A phenylalanine on a helix, with a β-strand close by, marks this site on a Roadblock/LAMTOR2 domain-containing protein from Roseovarius. The binder is a nanobody of 122 residues. Every structure and effect here is computed, with each outcome decided by prediction rather than by an assay.

Target sequence: MNIAEYLDQMRRDIPDCSLVSFGDLRTGLSLRASAADPLRQDQLEEILQHAAFTFSVSDALAATGETETADQQSAIVARPQGVLIFVRSPDEPSDVICCLCRDATAETRVVNGANKLFHGMAGGS

Starting nanobody: EVQLQASGGGFVQPGGSLRLSCAASGSISSLDMVGWFRQAPGKEREFVSAIRVSGSSTSYYADSVKGRFTISRDNSKNTVYLQMNSLRAEDTATYYCAPIEIRPGSAVLLYWGQGTQVTVSS

The predicted pose of the binder on its target:
Amino acid sequence: MNIAEYLDQMRRDIPDCSLVSFGDLRTGLSLRASAADPLRQDQLEEILQHAAFTFSVSDALAATGETETADQQSAIVARPQGVLIFVRSPDEPSDVICCLCRDATAETRVVNGANKLFHGMAGGS
Amino acid sequence: EVQLQASGGGFVQPGGSLRLSCAASGSISSLDMVGWFRQAPGKEREFVSAIRVSGSSTSYYADSVKGRFTISRDNSKNTVYLQMNSLRAEDTATYYCAPIEIRPGSAVLLYWGQGTQVTVSS
């Protein structure tokens, strides 16, 4: 199953999820996306900018000792009309999955789906 | 679920001061942290400041506001304040407050409700 097909399957498997995208935090490029409503490339890149910002806040707070782990993998931005859920790869932290879901109950499914993709890309280990 | 509402914005001249308030609908000490964020027209949202509201009070500031802004809390009033001094035109933005929840392996930024407009202009 290629990445585009996997993102489609992931979006359909997560209840009330309207977007799953894969991108690169360092370059700011969205590389693949599955969306219930088509999005322009600049809209996908704005979501990626939100991910980068949210992880930068998470990393800054972790550096002060506010969290016990330095490898924060997920982050959530709650908005009035849904939540953005971000998961970055522990092996390649520039790789990120961004999801738009109705609420944060989707977090576990998003994290699990993203990690399956990342492990498959790393050769299965 | 505790809701947060930002208020206290207004018009101010460069070099002036304003104090913003972030009022909670319930006990603010039930949250982990409260953060201030801002978004200027045509610009991306940015982190301004955060404070721990449970346990000891630890404060965080973006470099662009450090030394000019002070975040504080009054848990008996369920309110977090942002004292903004030495205001500049580039501080013009809509300011939002939101809970920040730190968990093992993740951070949750919760953006709630309307912001309050701060306009710094001569």

Numbering runs sequentially along each chain, not by an antibody scheme. The phenylalanine is the target's Phe53, and its helical neighbors include Thr54, Val57, Ser58 and Leu61. The binder's framework residues Phe37 and Phe47 lie against it, while CDR3 pairs backbone to backbone with the target strand from Ser74 to Ala78. Salt bridges join binder Arg52 to target Glu66 and binder Arg103 to target Glu107. Each step edits the binder and is compared with the parent sequence, the best design so far.

In step 1, S106P+V108M seems to diminish predicted affinity. In the parent's CDR3, Ser106 hydrogen-bonds through backbone to target Gln72 and touches Ser74, while Val108 rests on target Ile76. The variant cannot be placed with confidence. Proline may distort the approach to the strand, or methionine may fit poorly, and the two cannot be separated.

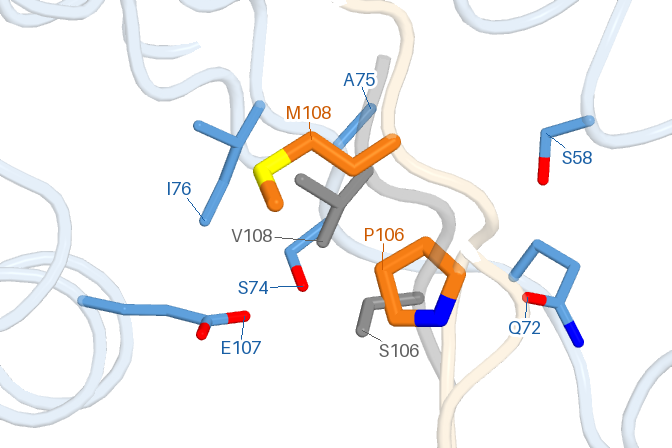
S106P+V108M near target Gln72, Ser74 and Ile76, with old side chains gray, new ones orange and target residues blue. Here and below, any dashes link polar atoms that lie close in one sampled model; the text counts only contacts that most of the models share.

In step 2, the modelled effect of L109P+Y111F is reduced target engagement. Leu109 pairs with the backbone of target Ile76 and Ala78 and lies against Thr54, and Tyr111 continues the pairing at Ala78. No reliable pose emerges for the variant. Proline has no amide hydrogen to offer a neighboring strand, which makes it the likelier cause.

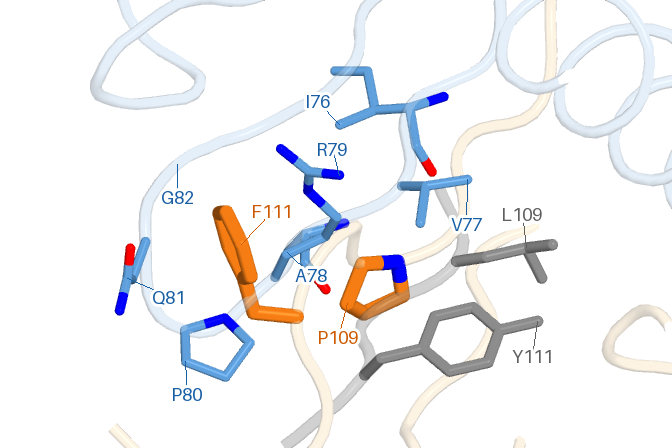
L109P+Y111F laid onto the earlier pose, beside target Ile76, Val77 and Ala78.

In step 3, the predicted outcome of I102V+G105R is no real change in binding. Ile102 sits against target Leu61 and Thr67, whereas the shorter valine only grazes Thr69. Arg105 keeps the backbone pairing with target Ser74 but gives up glycine's bonds to Gln72 and Gln73. Binder residues 107 and 108 also loosen on the strand, without evident cost. The starting design remains the parent.

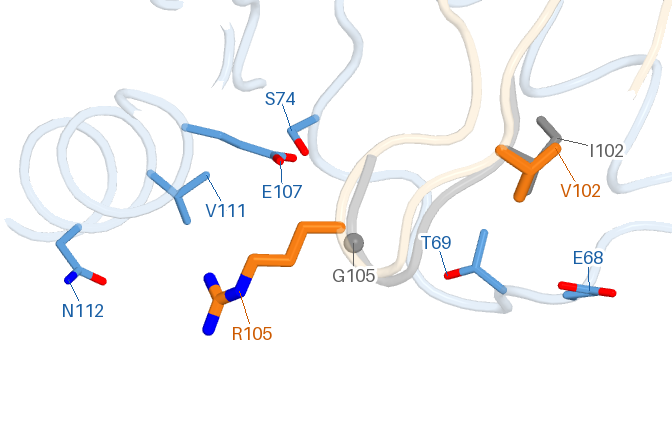
I102V+G105R near target Thr69, Ser74 and Glu107, with the old binder laid onto the new pose.

In step 4, the computed effect of I102V+A107L on binding is strongly favorable. Binder Ala107 pairs with target Ser74 and Ile76 and touches Ser58. Leucine keeps all of this and also reaches target Val57, plausibly filling hydrophobic space between strand and helix. Val102 only brushes target Leu61 and Gln72, and binder Thr58 now meets target Glu66. Since I102V was also part of the neutral step 3, leucine is the probable source, though it is not isolated here. Both edits enter the parent sequence.

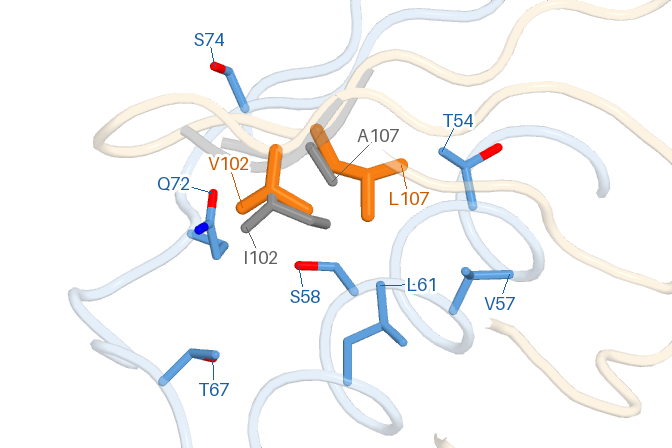
I102V+A107L among target Val57, Ser58, Leu61 and Gln72.

In step 5, L107Y+L109D likely loses to the parent sequence on predicted binding, by a wide margin. The two leucines face the target helix, Leu107 at Val57 and Ser58 and Leu109 at Phe53. The variant has no trustworthy pose. Tyrosine may be too bulky, and aspartate would put a charge against a nonpolar surface.

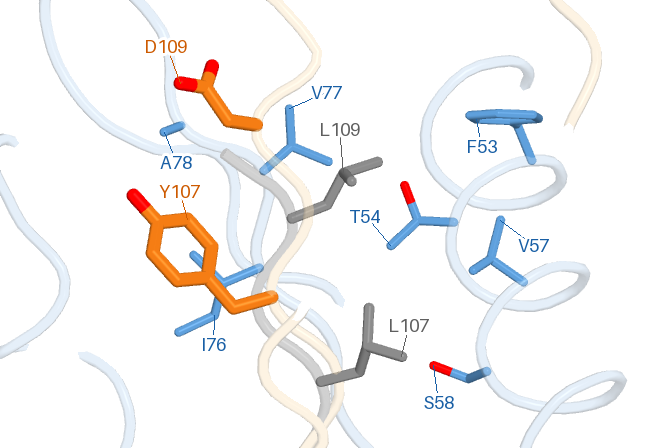
L107Y+L109D beside target Phe53, Val57, Ser58 and Ile76.

In step 6, R52L+R103G is predicted to weaken affinity. In this parent, Arg52 of CDR2 makes no lasting contact, and neither does its replacement. Arg103 forms the salt bridge to target Glu107, which glycine abolishes. That loss, perhaps with added loop flexibility, is the more plausible explanation.

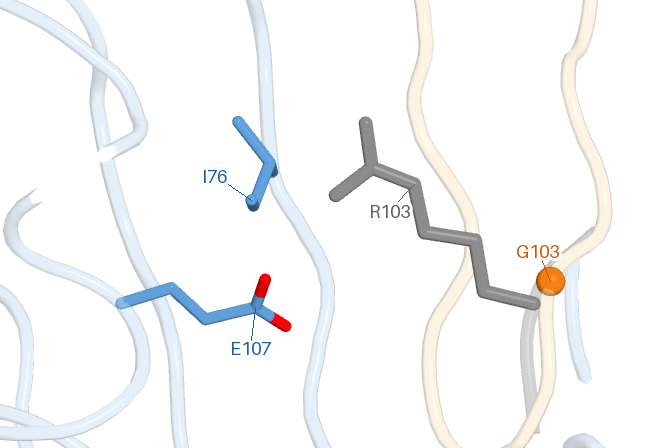
R103G with target Ile76 and Glu107.

In step 7, L110Y improves modelled engagement. Leucine and tyrosine both rest on target Ala78, so the local contact does not explain the gain. The differences lie elsewhere: framework Arg45 forms a salt bridge with target Glu46 and leans on His50, and Leu109 reaches target Val57. The ring may seat the binder a little differently. Tyr110 is carried forward.

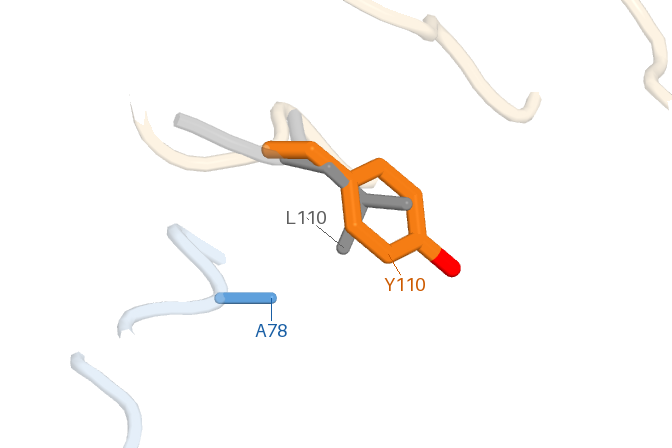
L110Y next to target Ala78.

In step 8, the expected outcome of R52K is essentially unchanged binding. The current parent shows Arg52 bridging to target Glu66 again, while lysine finds no stable partner. A bridge that comes and goes between models, and disappears without penalty, probably contributes little. The parent keeps arginine.

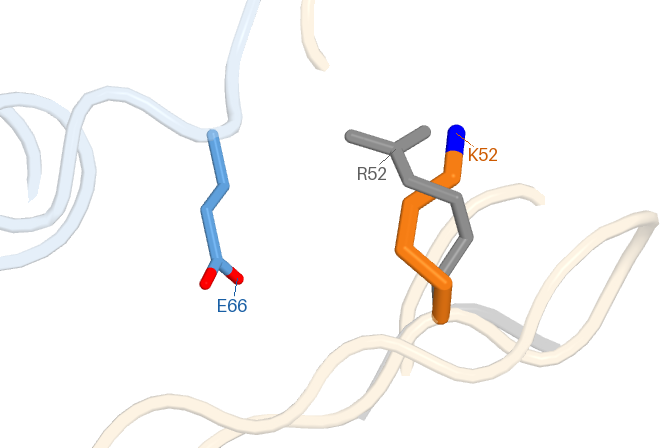
R52K near target Glu66.

In step 9, the predicted effect of R103P+Y111L on binding is unfavorable. Pro103 loses both the salt bridge to target Glu107 and the backbone bond to Gln72, which it now just skims. Leu111 still pairs with target Ala78 but lacks tyrosine's contact with Pro80. Binder Arg45 also leaves target Glu46 and His50, and new contacts from Ser106 and Trp112 evidently do not compensate. As in step 6, removing Arg103 accompanies a decline, again alongside another edit.

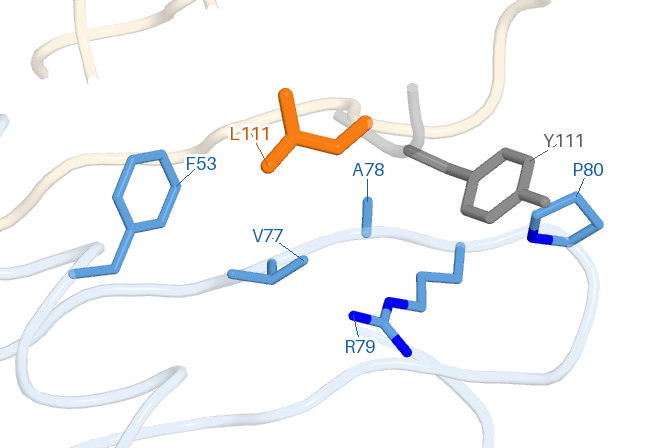
Y111L beside target Ala78, Arg79 and Pro80.

In step 10, L109S likely falls behind the parent sequence in computed binding. Serine preserves the backbone pairing with target Ile76 and Ala78 but loses leucine's packing against Phe53, Thr54 and Val57. Binder Phe37 slips off Val57 too. This lone edit suggests that strand pairing is not enough, and that position 109 needs a nonpolar side chain reaching the helix.

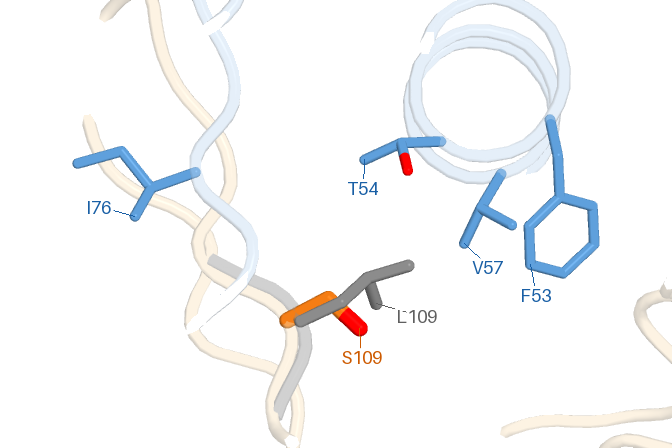
L109S facing target Phe53, Thr54 and Val57.

In step 11, T58V seems to leave predicted affinity intact. Binder Thr58, in CDR2, has only a glancing contact with target Glu66, and valine has none that persists. The hydroxyl appears to matter little in this parent, which stays unchanged.

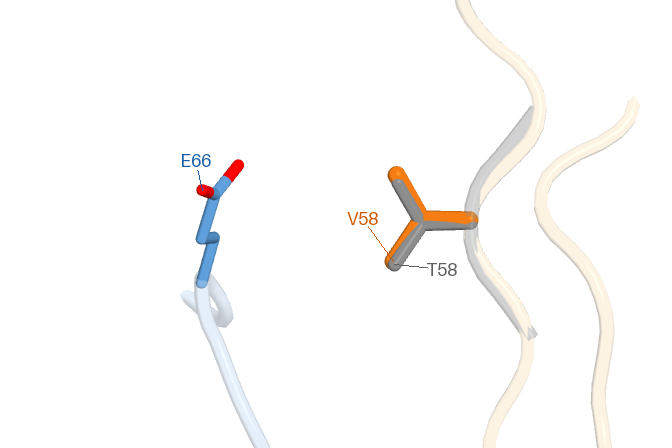
T58V near target Glu66.

In step 12, G105Q gives modelled engagement comparable to the parent's. Glutamine retains the backbone bonds to target Ser74 and drops the one to Gln73. Together with the arginine of step 3, this suggests that position 105 works through its main chain and has room for a long polar side chain. The edit is not kept.

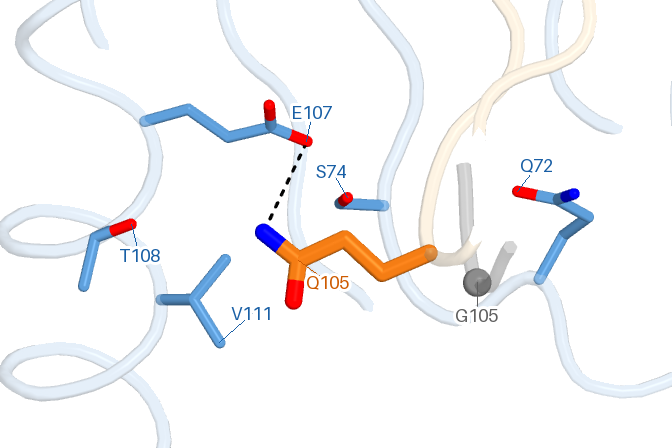
G105Q beside target Gln72, Ser74 and Glu107.

In step 13, the outcome of V108F is a predicted loss of binding. Valine lies on target Ile76, and phenylalanine extends to Ala78 as well, while Tyr111 gains target Arg79. However, Leu109 comes away from target Phe53 and Val57, and Arg45 loses its bridge to Glu46. The ring may buy contact on the strand at the expense of the fit against the helix.

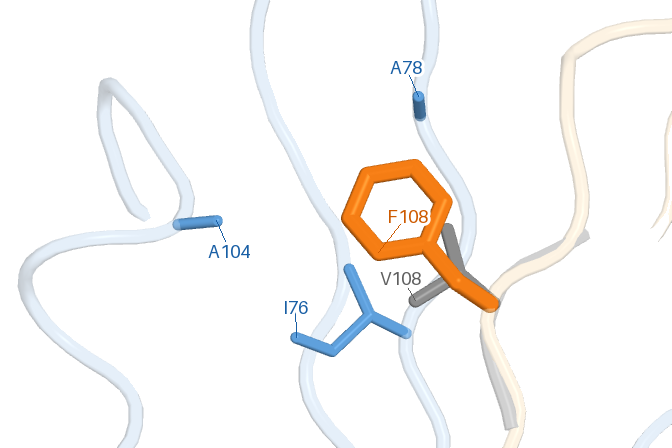
V108F over target Ile76 and Ala78.

In step 14, the computed effect of L107G on binding is strongly unfavorable. The backbone bonds to target Ser74 and Ile76 survive, but the side-chain contact with Ser58 is gone, and binder Phe47 leaves target Ala60. Binder Ile100 and Val102 settle on target Leu61 without making up the difference. Glycine probably leaves a cavity and a floppier strand, which supports the reading of step 4.

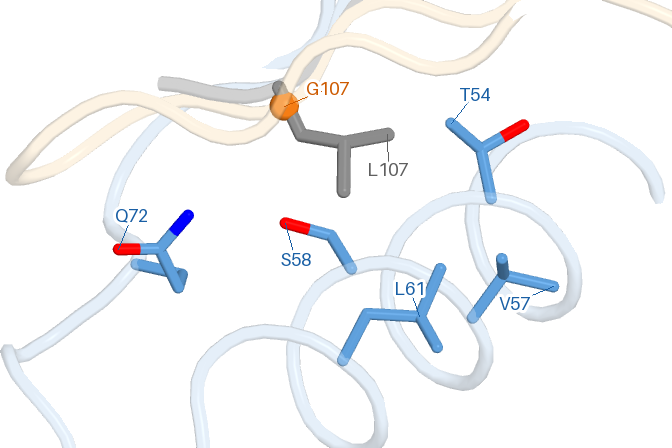
L107G facing target Thr54, Val57 and Ser58.

In step 15, L109D+Y110L likely loses heavily on predicted binding. The edits remove the leucine covering target Phe53, Thr54 and Val57 and reverse step 7 at Ala78. The variant's placement is uncertain. Leu110 was compatible with a defined pose in earlier parents, so suspicion falls mainly on the aspartate, which is shared with step 5.

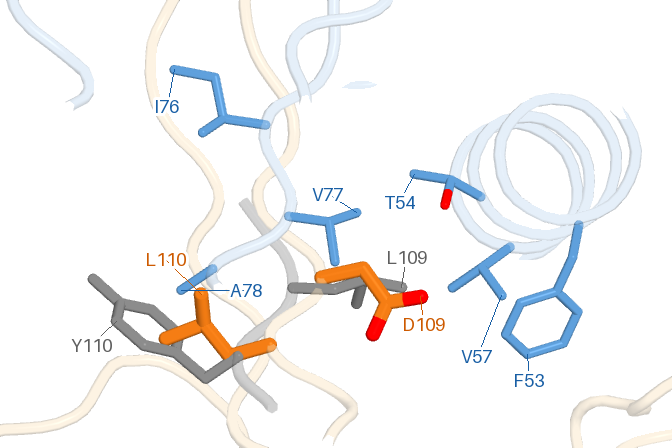
L109D+Y110L near target Phe53, Val57 and Ala78.

In step 16, S106T+Y111P seems to enhance predicted affinity. Thr106 keeps serine's hydrogen bond to target Glu107, trades the backbone bond to Gln72 for a bond to Ser74, and adds packing on Ile76, plausibly through its extra methyl group. Pro111 gives up the backbone bond to target Ala78 and the contact with Pro80, and instead nestles against Ala78 and Arg79. It sits at the end of the paired segment, where proline may be easier to accommodate. Elsewhere Tyr60 gains target Thr69, while Phe37 loses Val57 and Leu109 loses Phe53. Neither edit can take sole credit, and both join the parent sequence.

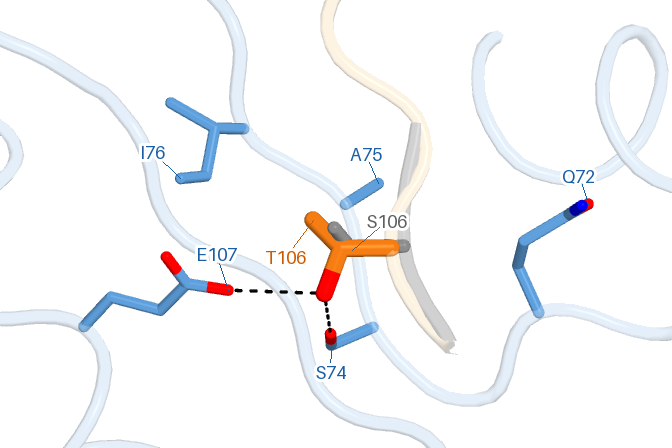
S106T among target Ser74, Ile76 and Glu107.

In step 17, L107M+L109P reduces modelled engagement. Both leucines pair with the target strand and contact Thr54 and Val57. In the variant the binder shifts: Met107 lies on target Ile76 and Ala78, Pro109 scarcely reaches Ala78, and Thr106 takes over the pairing with Ile76. Binder Thr58 and Tyr60 lose their hydrogen bonds to target Glu66. Proline in mid-strand may force this slip in register, although methionine could contribute.

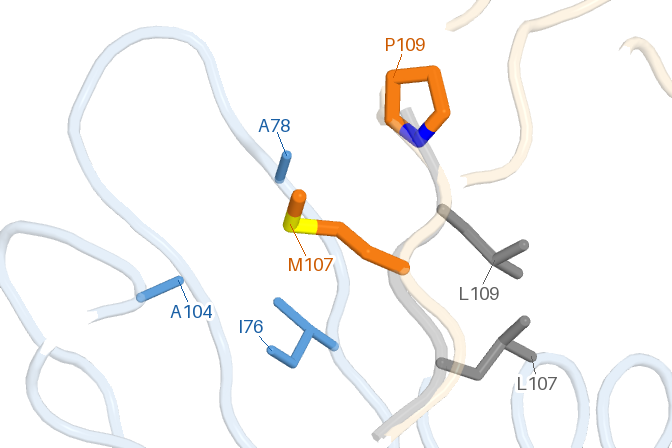
L107M+L109P near target Ile76 and Ala78, with the old binder laid onto the new pose.

The best design overall is the product of step 16, carrying I102V+S106T+A107L+L110Y+Y111P. Its predicted binding is far better than that of the start, and its interface is modelled with confidence.

Final nanobody: EVQLQASGGGFVQPGGSLRLSCAASGSISSLDMVGWFRQAPGKEREFVSAIRVSGSSTSYYADSVKGRFTISRDNSKNTVYLQMNSLRAEDTATYYCAPIEVRPGTLVLYPWGQGTQVTVSS

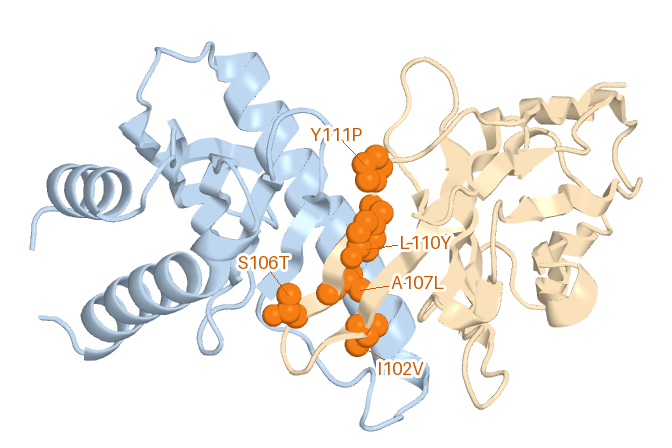
The whole final complex, with the target pale blue, the binder pale orange and side chains that differ from the start as orange spheres.

For this target, the predictions favor a CDR3 that pairs with the strand from Ser74 to Ala78 while binder Leu107 and Leu109 fill the space against the helix at Thr54, Val57 and Ser58. Between them, a compact valine at 108 suits target Ile76. They also favor Tyr110, Thr106 together with Pro111, and, on less direct evidence, Arg103 opposite target Glu107. Framework Phe37, Arg45, Phe47, Tyr60 and Trp112 cover the helix from His50 to Thr64, but go untested. Binder positions 52, 58, 102 and 105 appear tolerant of the conservative or polar replacements tried. The things to avoid are glycine at 107, serine at 109 and phenylalanine at 108, and, judging from paired edits, aspartate or proline at 109 and the removal of Arg103.